This site on a Leptospiraceae dioxygenase mixes nonpolar side chains with charged ones and exposed backbone, spread over strands, loops and helices. A binder has to cover the greasy patches without burying the neighbouring polar groups unpaired. Here the binder is a nanobody (VHH). All structures and changes in binding are computed, and none has been measured.

Target sequence: MIIVEGIDYIVIPTGDLDSTVKFYSELFDFETIEERSGEFAIMGLDNVNIKLLQLSGTKGALNDTKSPVISFVLDVDDFTEAIGELESKSIQIVKGPESRDGGEFLHFLDPSGNIIEINYKES

Starting nanobody: EVQLVESGGGLVQTGGSLRLSCTASGSISLGAAAGWYRQVPGTQYELVAGIFSLGYTSYEDSVKGRFTISRDNAKNTLYLQMNSLKPEDTGMYYCAGFDLSLYGRSWGQGTQVTVSS

Structure prediction before any mutation:
Amino acid sequence: MIIVEGIDYIVIPTGDLDSTVKFYSELFDFETIEERSGEFAIMGLDNVNIKLLQLSGTKGALNDTKSPVISFVLDVDDFTEAIGELESKSIQIVKGPESRDGGEFLHFLDPSGNIIEINYKES
Amino acid sequence: EVQLVESGGGLVQTGGSLRLSCTASGSISLGAAAGWYRQVPGTQYELVAGIFSLGYTSYEDSVKGRFTISRDNAKNTLYLQMNSLKPEDTGMYYCAGFDLSLYGRSWGQGTQVTVSS
């Protein structure tokens, strides 16, 4: 048995590090904890850390995996404000909103082509 | 009906240029993520160039500085400007977009690029 005390960070493959740092900062309010130019950035929000790992070539480009790399839960009752924010930034929703498990989810792409999910549960 | 239509391929000599075009229709979006793939005979498909949210681009190392991807949202059209072509660039080039109905990457039928020495 391996005992885990928590998640250190979730690794997200990244094409352009600087612009992807800006994306997660502006959309979700992640703050940079540690950064190594051209290699990675570790960003945090409350108890969630992500590591943006810059890959060479076309790594982190269009992939044929139909799964999100991460799902963020929102403390909301509907997606009205979230959709408005995505639209104001010209970010296209690629799936949903759709009902699931007593709430809704939707998907969009980050600047590296990763599928990002956001969800909420109805109260 | 075909929802991704590539054009602009052909025969060109080493050092020449070609401009590939791709027009999307129906459930295919070029706005979320789009790209050009190629298959060189005897190899796997590879992403040559991609364009993503907010206009960020990514290129295979062997084409950096020679190829330029661009997108015209008003025309729902994706382009690949290919300069300084080499025989190694010979292959079938496919436009890929995001199919909102099938939820994932979708391809056109391809356009042949042949670079002679």

Numbering runs sequentially along each chain, with no antibody scheme. Residues belong to the binder unless marked as the target's. Each candidate is compared with the current lead, initially the starting nanobody.

## Candidate 1: Ala32→Ser

Ala32 in CDR1 rests against target Gln92 and Leu109, with a backbone hydrogen bond to the former. When you put serine here, predicted affinity falls sharply. No reliable pose emerges; a hydroxyl may be unwelcome beside the leucine.

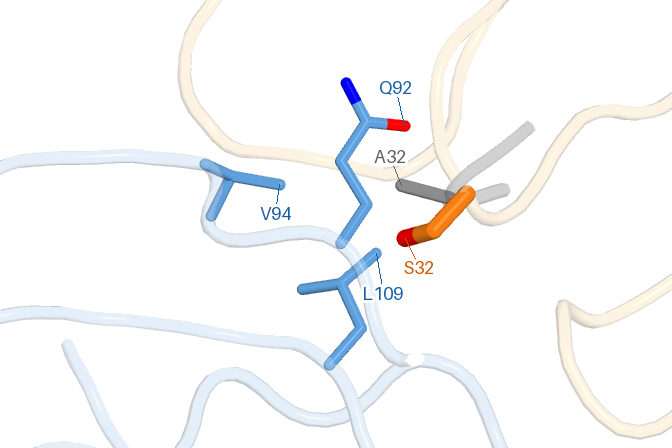
Ala32→Ser overlaid on the lead's pose, with the old side chain gray, the new one orange, and target Gln92, Val94 and Leu109 blue. The close-ups each come from a single predicted structure, whose polar contacts are dashed; the text counts only contacts that most of the models share.

## Candidate 2: Phe52→Leu

Phe52 in CDR2 contacts target Ala61, Leu62 and the Pro111–Gly113 loop. If leucine replaces it, binding is expected to drop steeply. The pose becomes uncertain, perhaps because bridging these loops takes a broad ring.

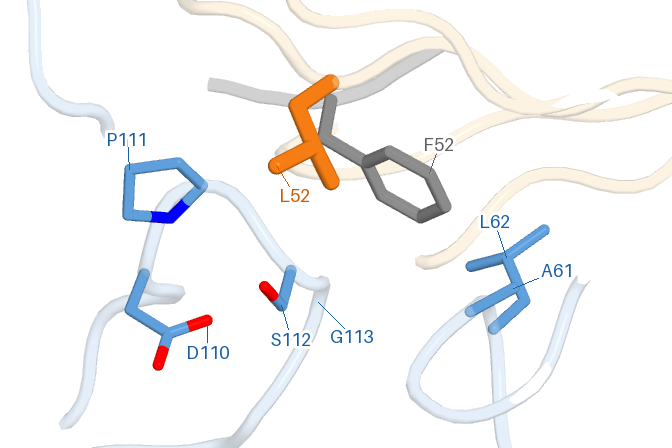
Phe52→Leu overlaid on the lead's pose, near target Leu62 and Pro111.

## Candidate 3: Ala33→Phe, Ala34→Val

Both CDR1 alanines graze target Leu62, and Ala33 also brushes target Leu109. Predicted affinity after these mutations: greatly reduced. No dependable complex is found, and either larger side chain could be crowding its surroundings.

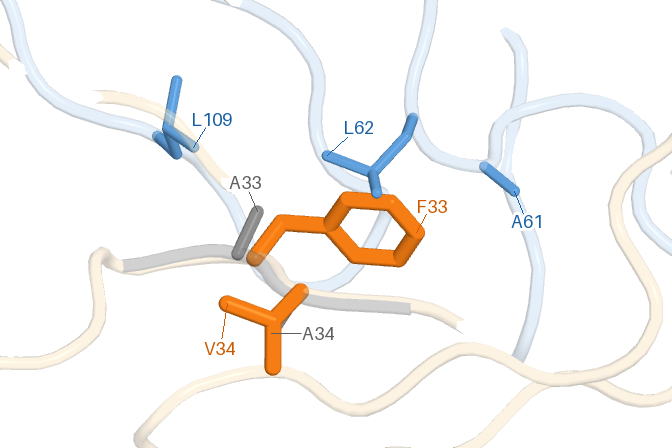
Ala33→Phe and Ala34→Val overlaid on the lead's pose, near target Leu62 and Leu109.

## Candidate 4: Leu54→Gly

Consider glycine in place of CDR2's Leu54, which leans on target Lys89. Predicted affinity is raised, and this becomes the current lead. Gly54 makes a backbone-to-backbone hydrogen bond with target Ser90, while Ser53 loses its bond to the backbone of target Leu109. Removing the side chain probably lets the main chains approach.

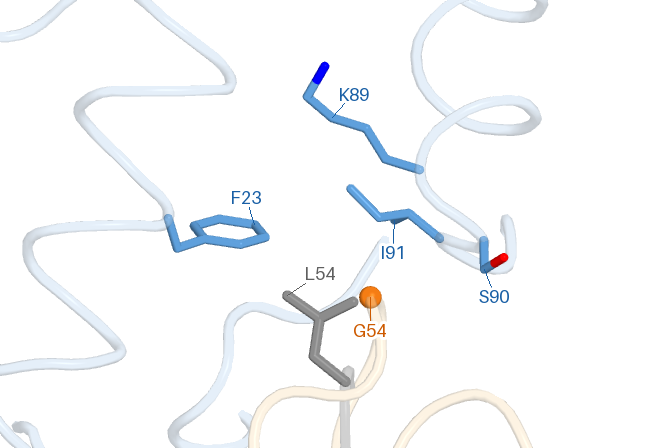
Leu54→Gly near target Lys89 and Ser90.

## Candidate 5: Tyr59→Phe, Phe98→Tyr

Tyr59 in CDR2 has no consistent target contact; Phe98 in CDR3 covers target Val94 and Leu109. When you put both mutations in, predicted affinity falls. Tyr98 keeps those partners, but Tyr103 leaves target Val94 and Arg105 loses its hydrogen bond to the backbone of target Leu62. The added hydroxyl may suit this nonpolar patch poorly, though either mutation could be responsible.

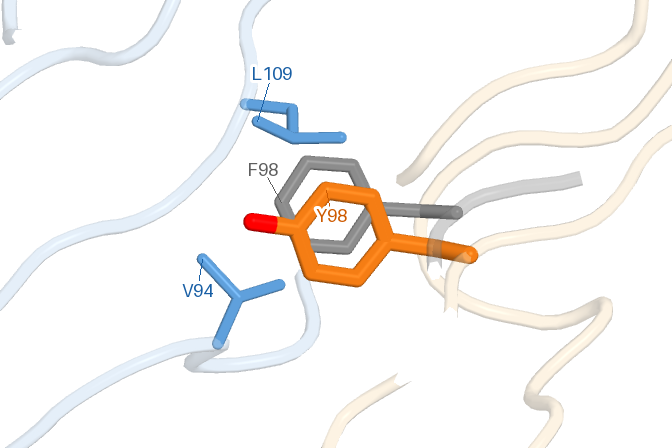
Phe98→Tyr near target Val94 and Leu109.

## Candidate 6: Ala32→Lys, Ser58→Glu

Ala32 sits on target Gln92 and Leu109, and CDR2's Ser58 on target Asp16. If both mutations are applied, modelled binding goes far down. There is no trustworthy pose. Lysine may not fit, or glutamate may repel the aspartate.

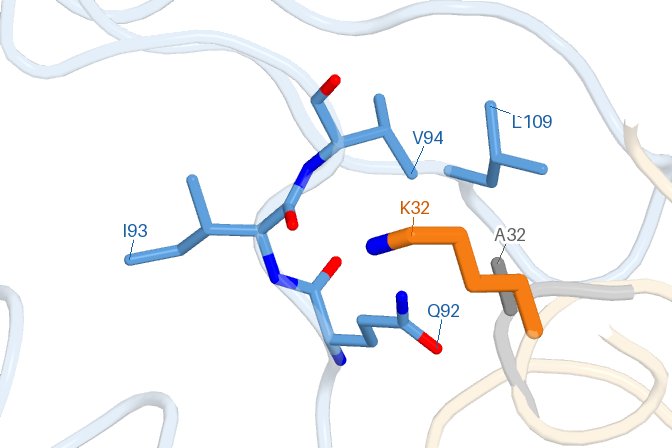
Ala32→Lys overlaid on the lead's pose, near target Gln92 and Leu109.

## Candidate 7: Ser58→Leu

Ser58, against target Asp16, now changes alone. Predicted affinity with leucine here: much reduced. The binder's placement is unresolved, so no contacts explain the loss.

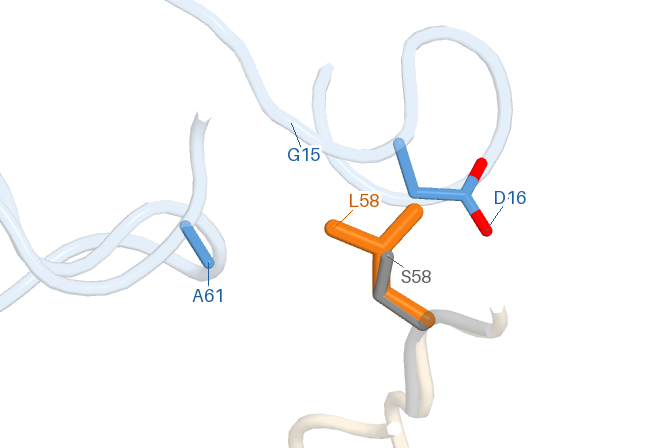
Ser58→Leu overlaid on the lead's pose, near target Gly15 and Asp16.

## Candidate 8: Gly54→Trp

Consider tryptophan in place of Gly54, the backbone partner of target Ser90. Relative to the current lead, predicted affinity is greatly lowered. No clear pose remains, consistent with a close approach that leaves little room for bulk.

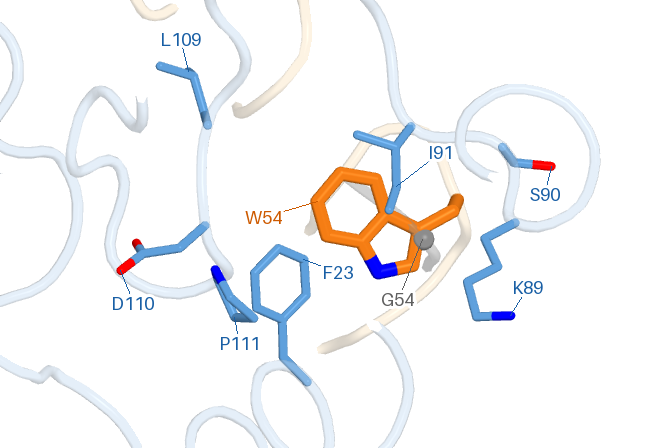
Gly54→Trp overlaid on the lead's pose, near target Phe23, Ser90 and Ile91.

## Candidate 9: Ser53→Leu

Ser53 in CDR2 touches target Ile91. When you put leucine here, predicted affinity falls a long way. The pose is doubtful; a branched side chain might disturb the backbone pairing next door.

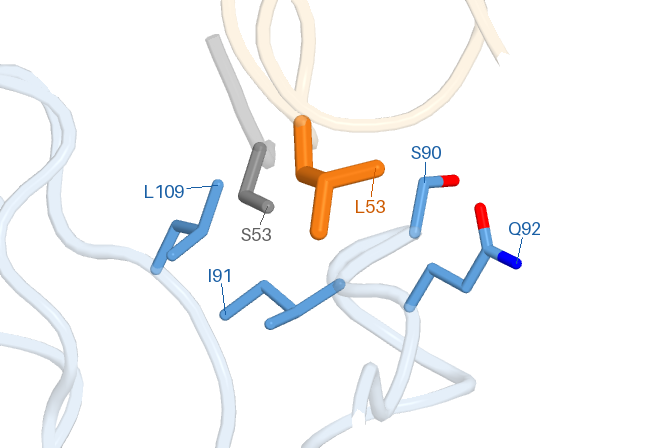
Ser53→Leu near target Ser90, Ile91 and Gln92.

## Candidate 10: Ser29→Tyr, Phe52→Gln

Ser29 in CDR1 hydrogen-bonds to target Gln92, and Phe52 spans the target's Leu62 and Pro111 loops. If both are mutated, binding is expected to weaken greatly. No convincing pose forms. Loss of the ring is a plausible cause, given candidate 2, but is not isolated here.

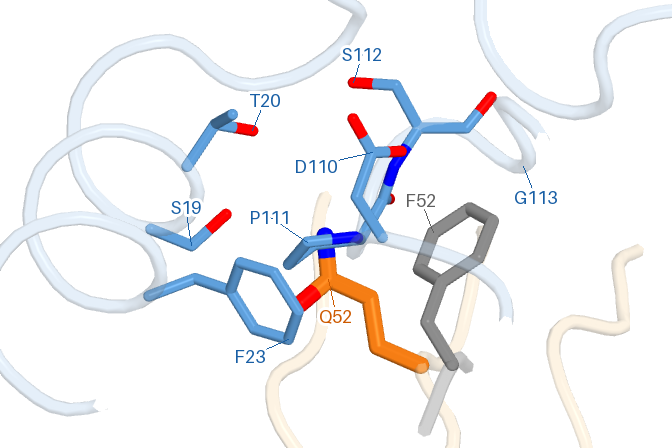
Phe52→Gln overlaid on the lead's pose, near target Pro111, Ser112 and Gly113.

## Candidate 11: Tyr56→Val, Ala96→Tyr

Tyr56 in CDR2 lies against target Ser19, Lys22, Phe23 and Pro111 and hydrogen-bonds to target Glu26. Ala96 in CDR3 skims target Leu62. Predicted affinity after both mutations: sharply reduced. The geometry is uncertain, and either lost helix coverage or crowding at position 96 could be the reason.

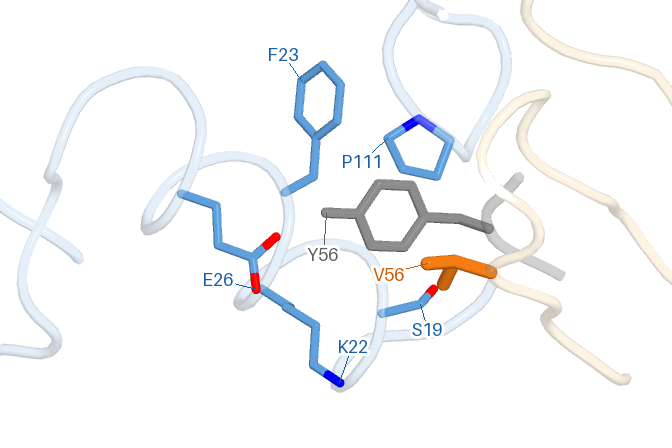
Tyr56→Val near target Ser19, Phe23 and Glu26.

## Candidate 12: Tyr56→Asp, Tyr103→Phe

Consider mutating both tyrosines. Tyr56 covers the helix around target Phe23; CDR3's Tyr103 contacts target Lys66, Val94, Lys95, His107 and Ile115, hydrogen-bonding to the histidine. Predicted affinity is lowered severely, with no settled pose. The missing ring at 56, the missing hydroxyl at 103, or both may matter.

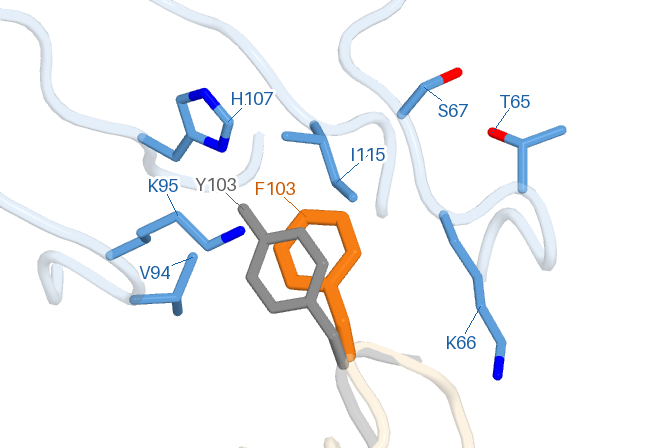
Tyr103→Phe overlaid on the lead's pose, near target Val94 and His107.

## Candidate 13: Tyr56→Gln, Arg105→Tyr

Tyr56 lies on that same helix. Arg105 in CDR3 forms a salt bridge with target Asp64 and a hydrogen bond to the backbone of target Leu62. When you put both mutations in, predicted affinity falls.

Gln56 hydrogen-bonds to target Asp16 and Ser19. Tyr105 lies along target Leu62–Asp64 and bonds to the backbone of target Gly113, while Ala32 loses target Leu109. The new polar contacts apparently do not repay what is lost.

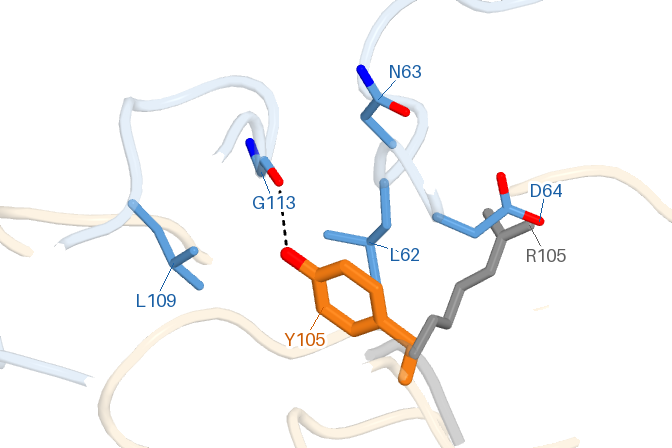
Arg105→Tyr near target Leu62, Asp64 and Gly113.

## Candidate 14: Ser53→Phe

Ser53 rests on target Ile91. If phenylalanine replaces it, modelled binding goes down. The ring adds target Phe23, Asp110 and Pro111, but Gly54 loses its bond to target Ser90, Ala32 leaves target Leu109, and Tyr56 leaves target Phe23. It seems to displace its neighbours, although size cannot be everything, since the smaller leucine fares worse.

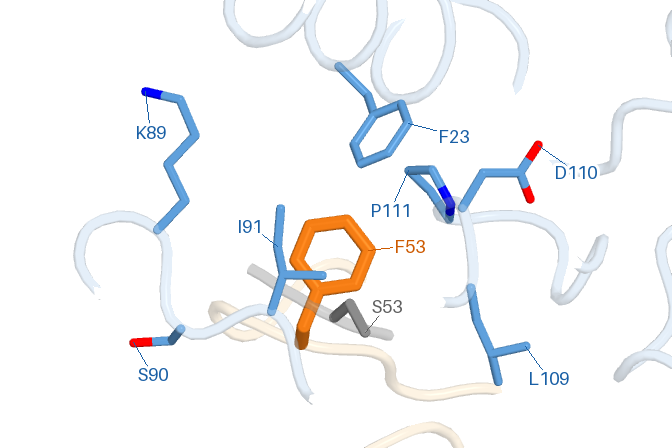
Ser53→Phe near target Phe23, Ile91 and Pro111.

## Candidate 15: Leu102→Met

Leu102 in CDR3 makes a backbone hydrogen bond to target Lys66. Predicted affinity with methionine here: about unchanged, so the current lead stays. Met102 only brushes that lysine, suggesting the bond contributes little.

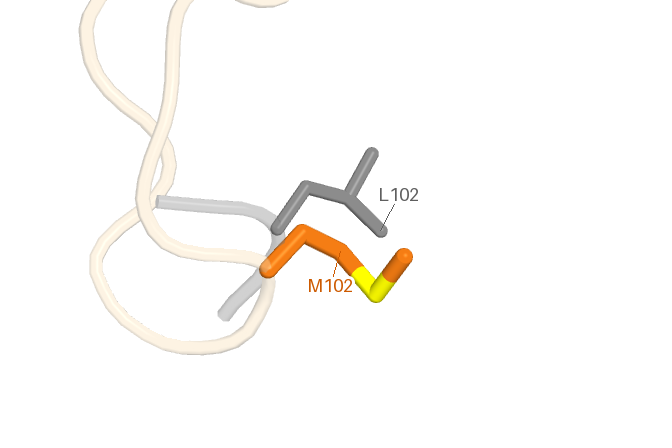
Leu102→Met, with no target residue close enough to draw.

## Candidate 16: Ser29→Asp, Tyr103→Phe

Consider this pair, which replaces the hydrogen-bond partners of target Gln92 and His107, respectively. Relative to the current lead, predicted affinity is much lower, and the binder cannot be placed reliably. Both candidates with Phe103 fare badly, hinting that the hydroxyl matters, though neither isolates it.

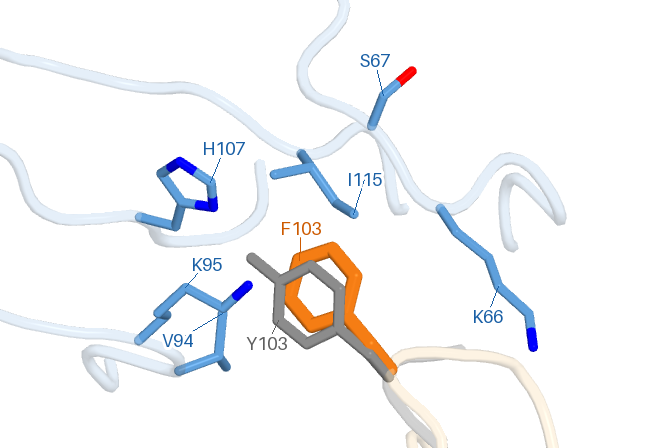
Tyr103→Phe overlaid on the lead's pose, near target Lys66, His107 and Ile115.

## Candidate 17: Ser29→Ala, Arg105→Leu

Ser29 bonds to target Gln92, and Arg105 to target Leu62 and Asp64. When you put both mutations in, predicted affinity rises, and both are carried forward. Ala29 scarcely reaches the glutamine, Leu105 rests on target Leu62, and Tyr56 loses its bond to target Glu26. Leucine packing may outweigh polar bonds that compete with water, but the two mutations' shares are unknown.

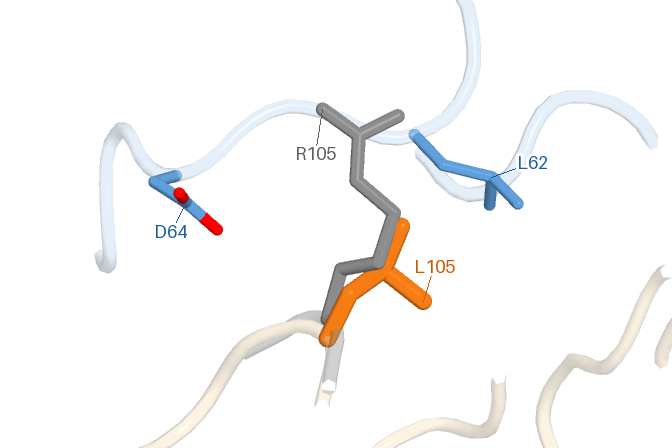
Arg105→Leu near target Leu62 and Asp64.

## Candidate 18: Phe52→Val, Leu105→Glu

Phe52 and Leu105 both contact target Leu62, and the ring also covers target Pro111–Gly113. If both are mutated, binding is expected to drop heavily. No credible pose results. Valine may be too short, and glutamate may repel target Asp64.

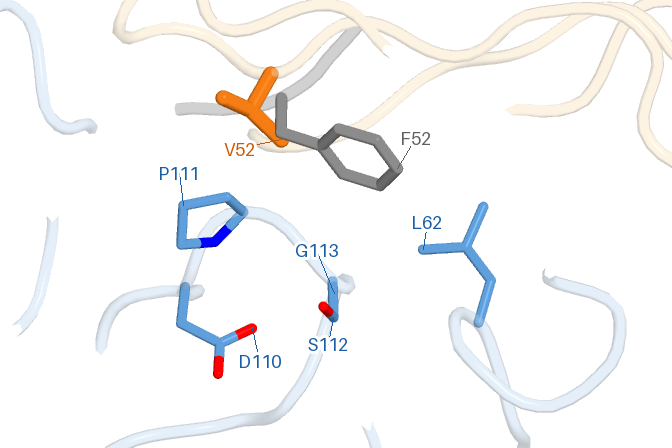
Phe52→Val overlaid on the lead's pose, near target Leu62 and Pro111.

## Candidate 19: Ser58→Leu, Leu102→Arg

Ser58 now only grazes target Gly15 and Asp16, while Leu102's backbone bonds to target Lys66. Predicted affinity after both mutations: improved, making this the current lead.

Leu58 covers target Gly15, Asp16 and Thr58, and Ser53 gains a hydrogen bond to the backbone of target Gln92. Arg102 sits near the like charge of target Lys66, which does not explain a gain. Since Ser58→Leu alone does poorly in candidate 7, its effect probably depends on Arg102 or on the intervening mutations at 29 and 105.

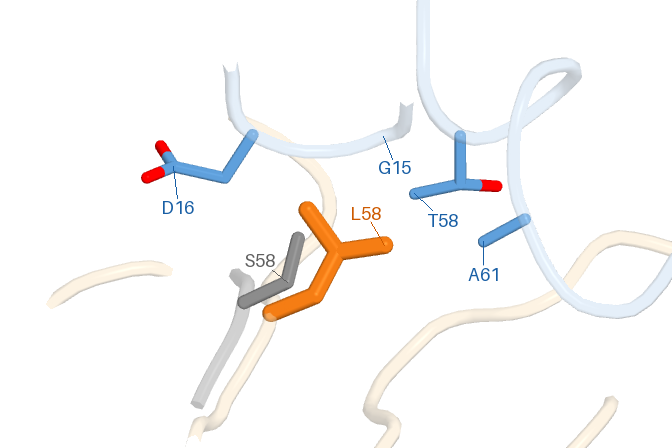
Ser58→Leu near target Gly15, Asp16 and Thr58.

## The final design

Candidate 19 is the best overall and is predicted to bind far better than the start. It carries Ser29→Ala, Leu54→Gly, Ser58→Leu, Leu102→Arg and Arg105→Leu, and its interface is modelled with confidence.

Final sequence: EVQLVESGGGLVQTGGSLRLSCTASGSIALGAAAGWYRQVPGTQYELVAGIFSGGYTLYEDSVKGRFTISRDNAKNTLYLQMNSLKPEDTGMYYCAGFDLSRYGLSWGQGTQVTVSS

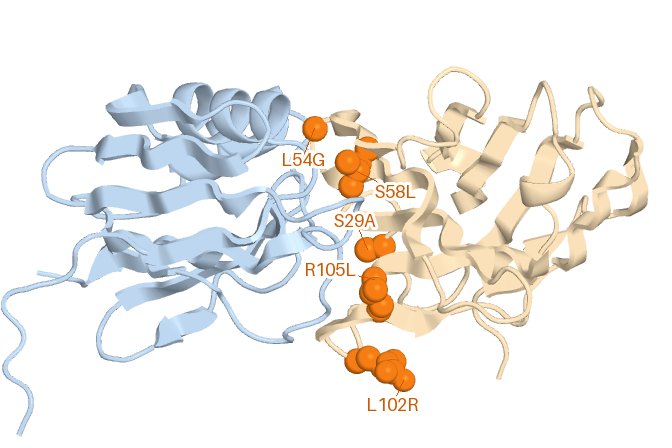
The final complex, with the target pale blue, the binder pale orange and side chains that differ from the start as orange spheres.

## What this target wants

The predictions favor keeping an aromatic core: Phe52 between target Leu62 and Pro111, Tyr56 on the helix at target Phe23, Phe98 over target Val94 and Leu109, and Tyr103 bonded to target His107. Only Phe52 is tested alone, so the evidence is firmest there.

Along target Ser90–Gln92, they favor small residues that allow hydrogen bonds involving backbone: Ala32, Ser53 and Gly54. Leucine suits position 105, joining framework Tyr37 and Leu47 around target Leu62, and also position 58, though each appears in a gain only alongside another mutation.

The predictions disfavor bulk at 53 and 54, even modest enlargement of Ala32, and loss of the ring at 52. Paired mutations also caution against enlarging 33 and 34 or placing acids near target Asp16 and Asp64. Extra contacts are not enough in themselves when they displace existing packing and backbone bonds.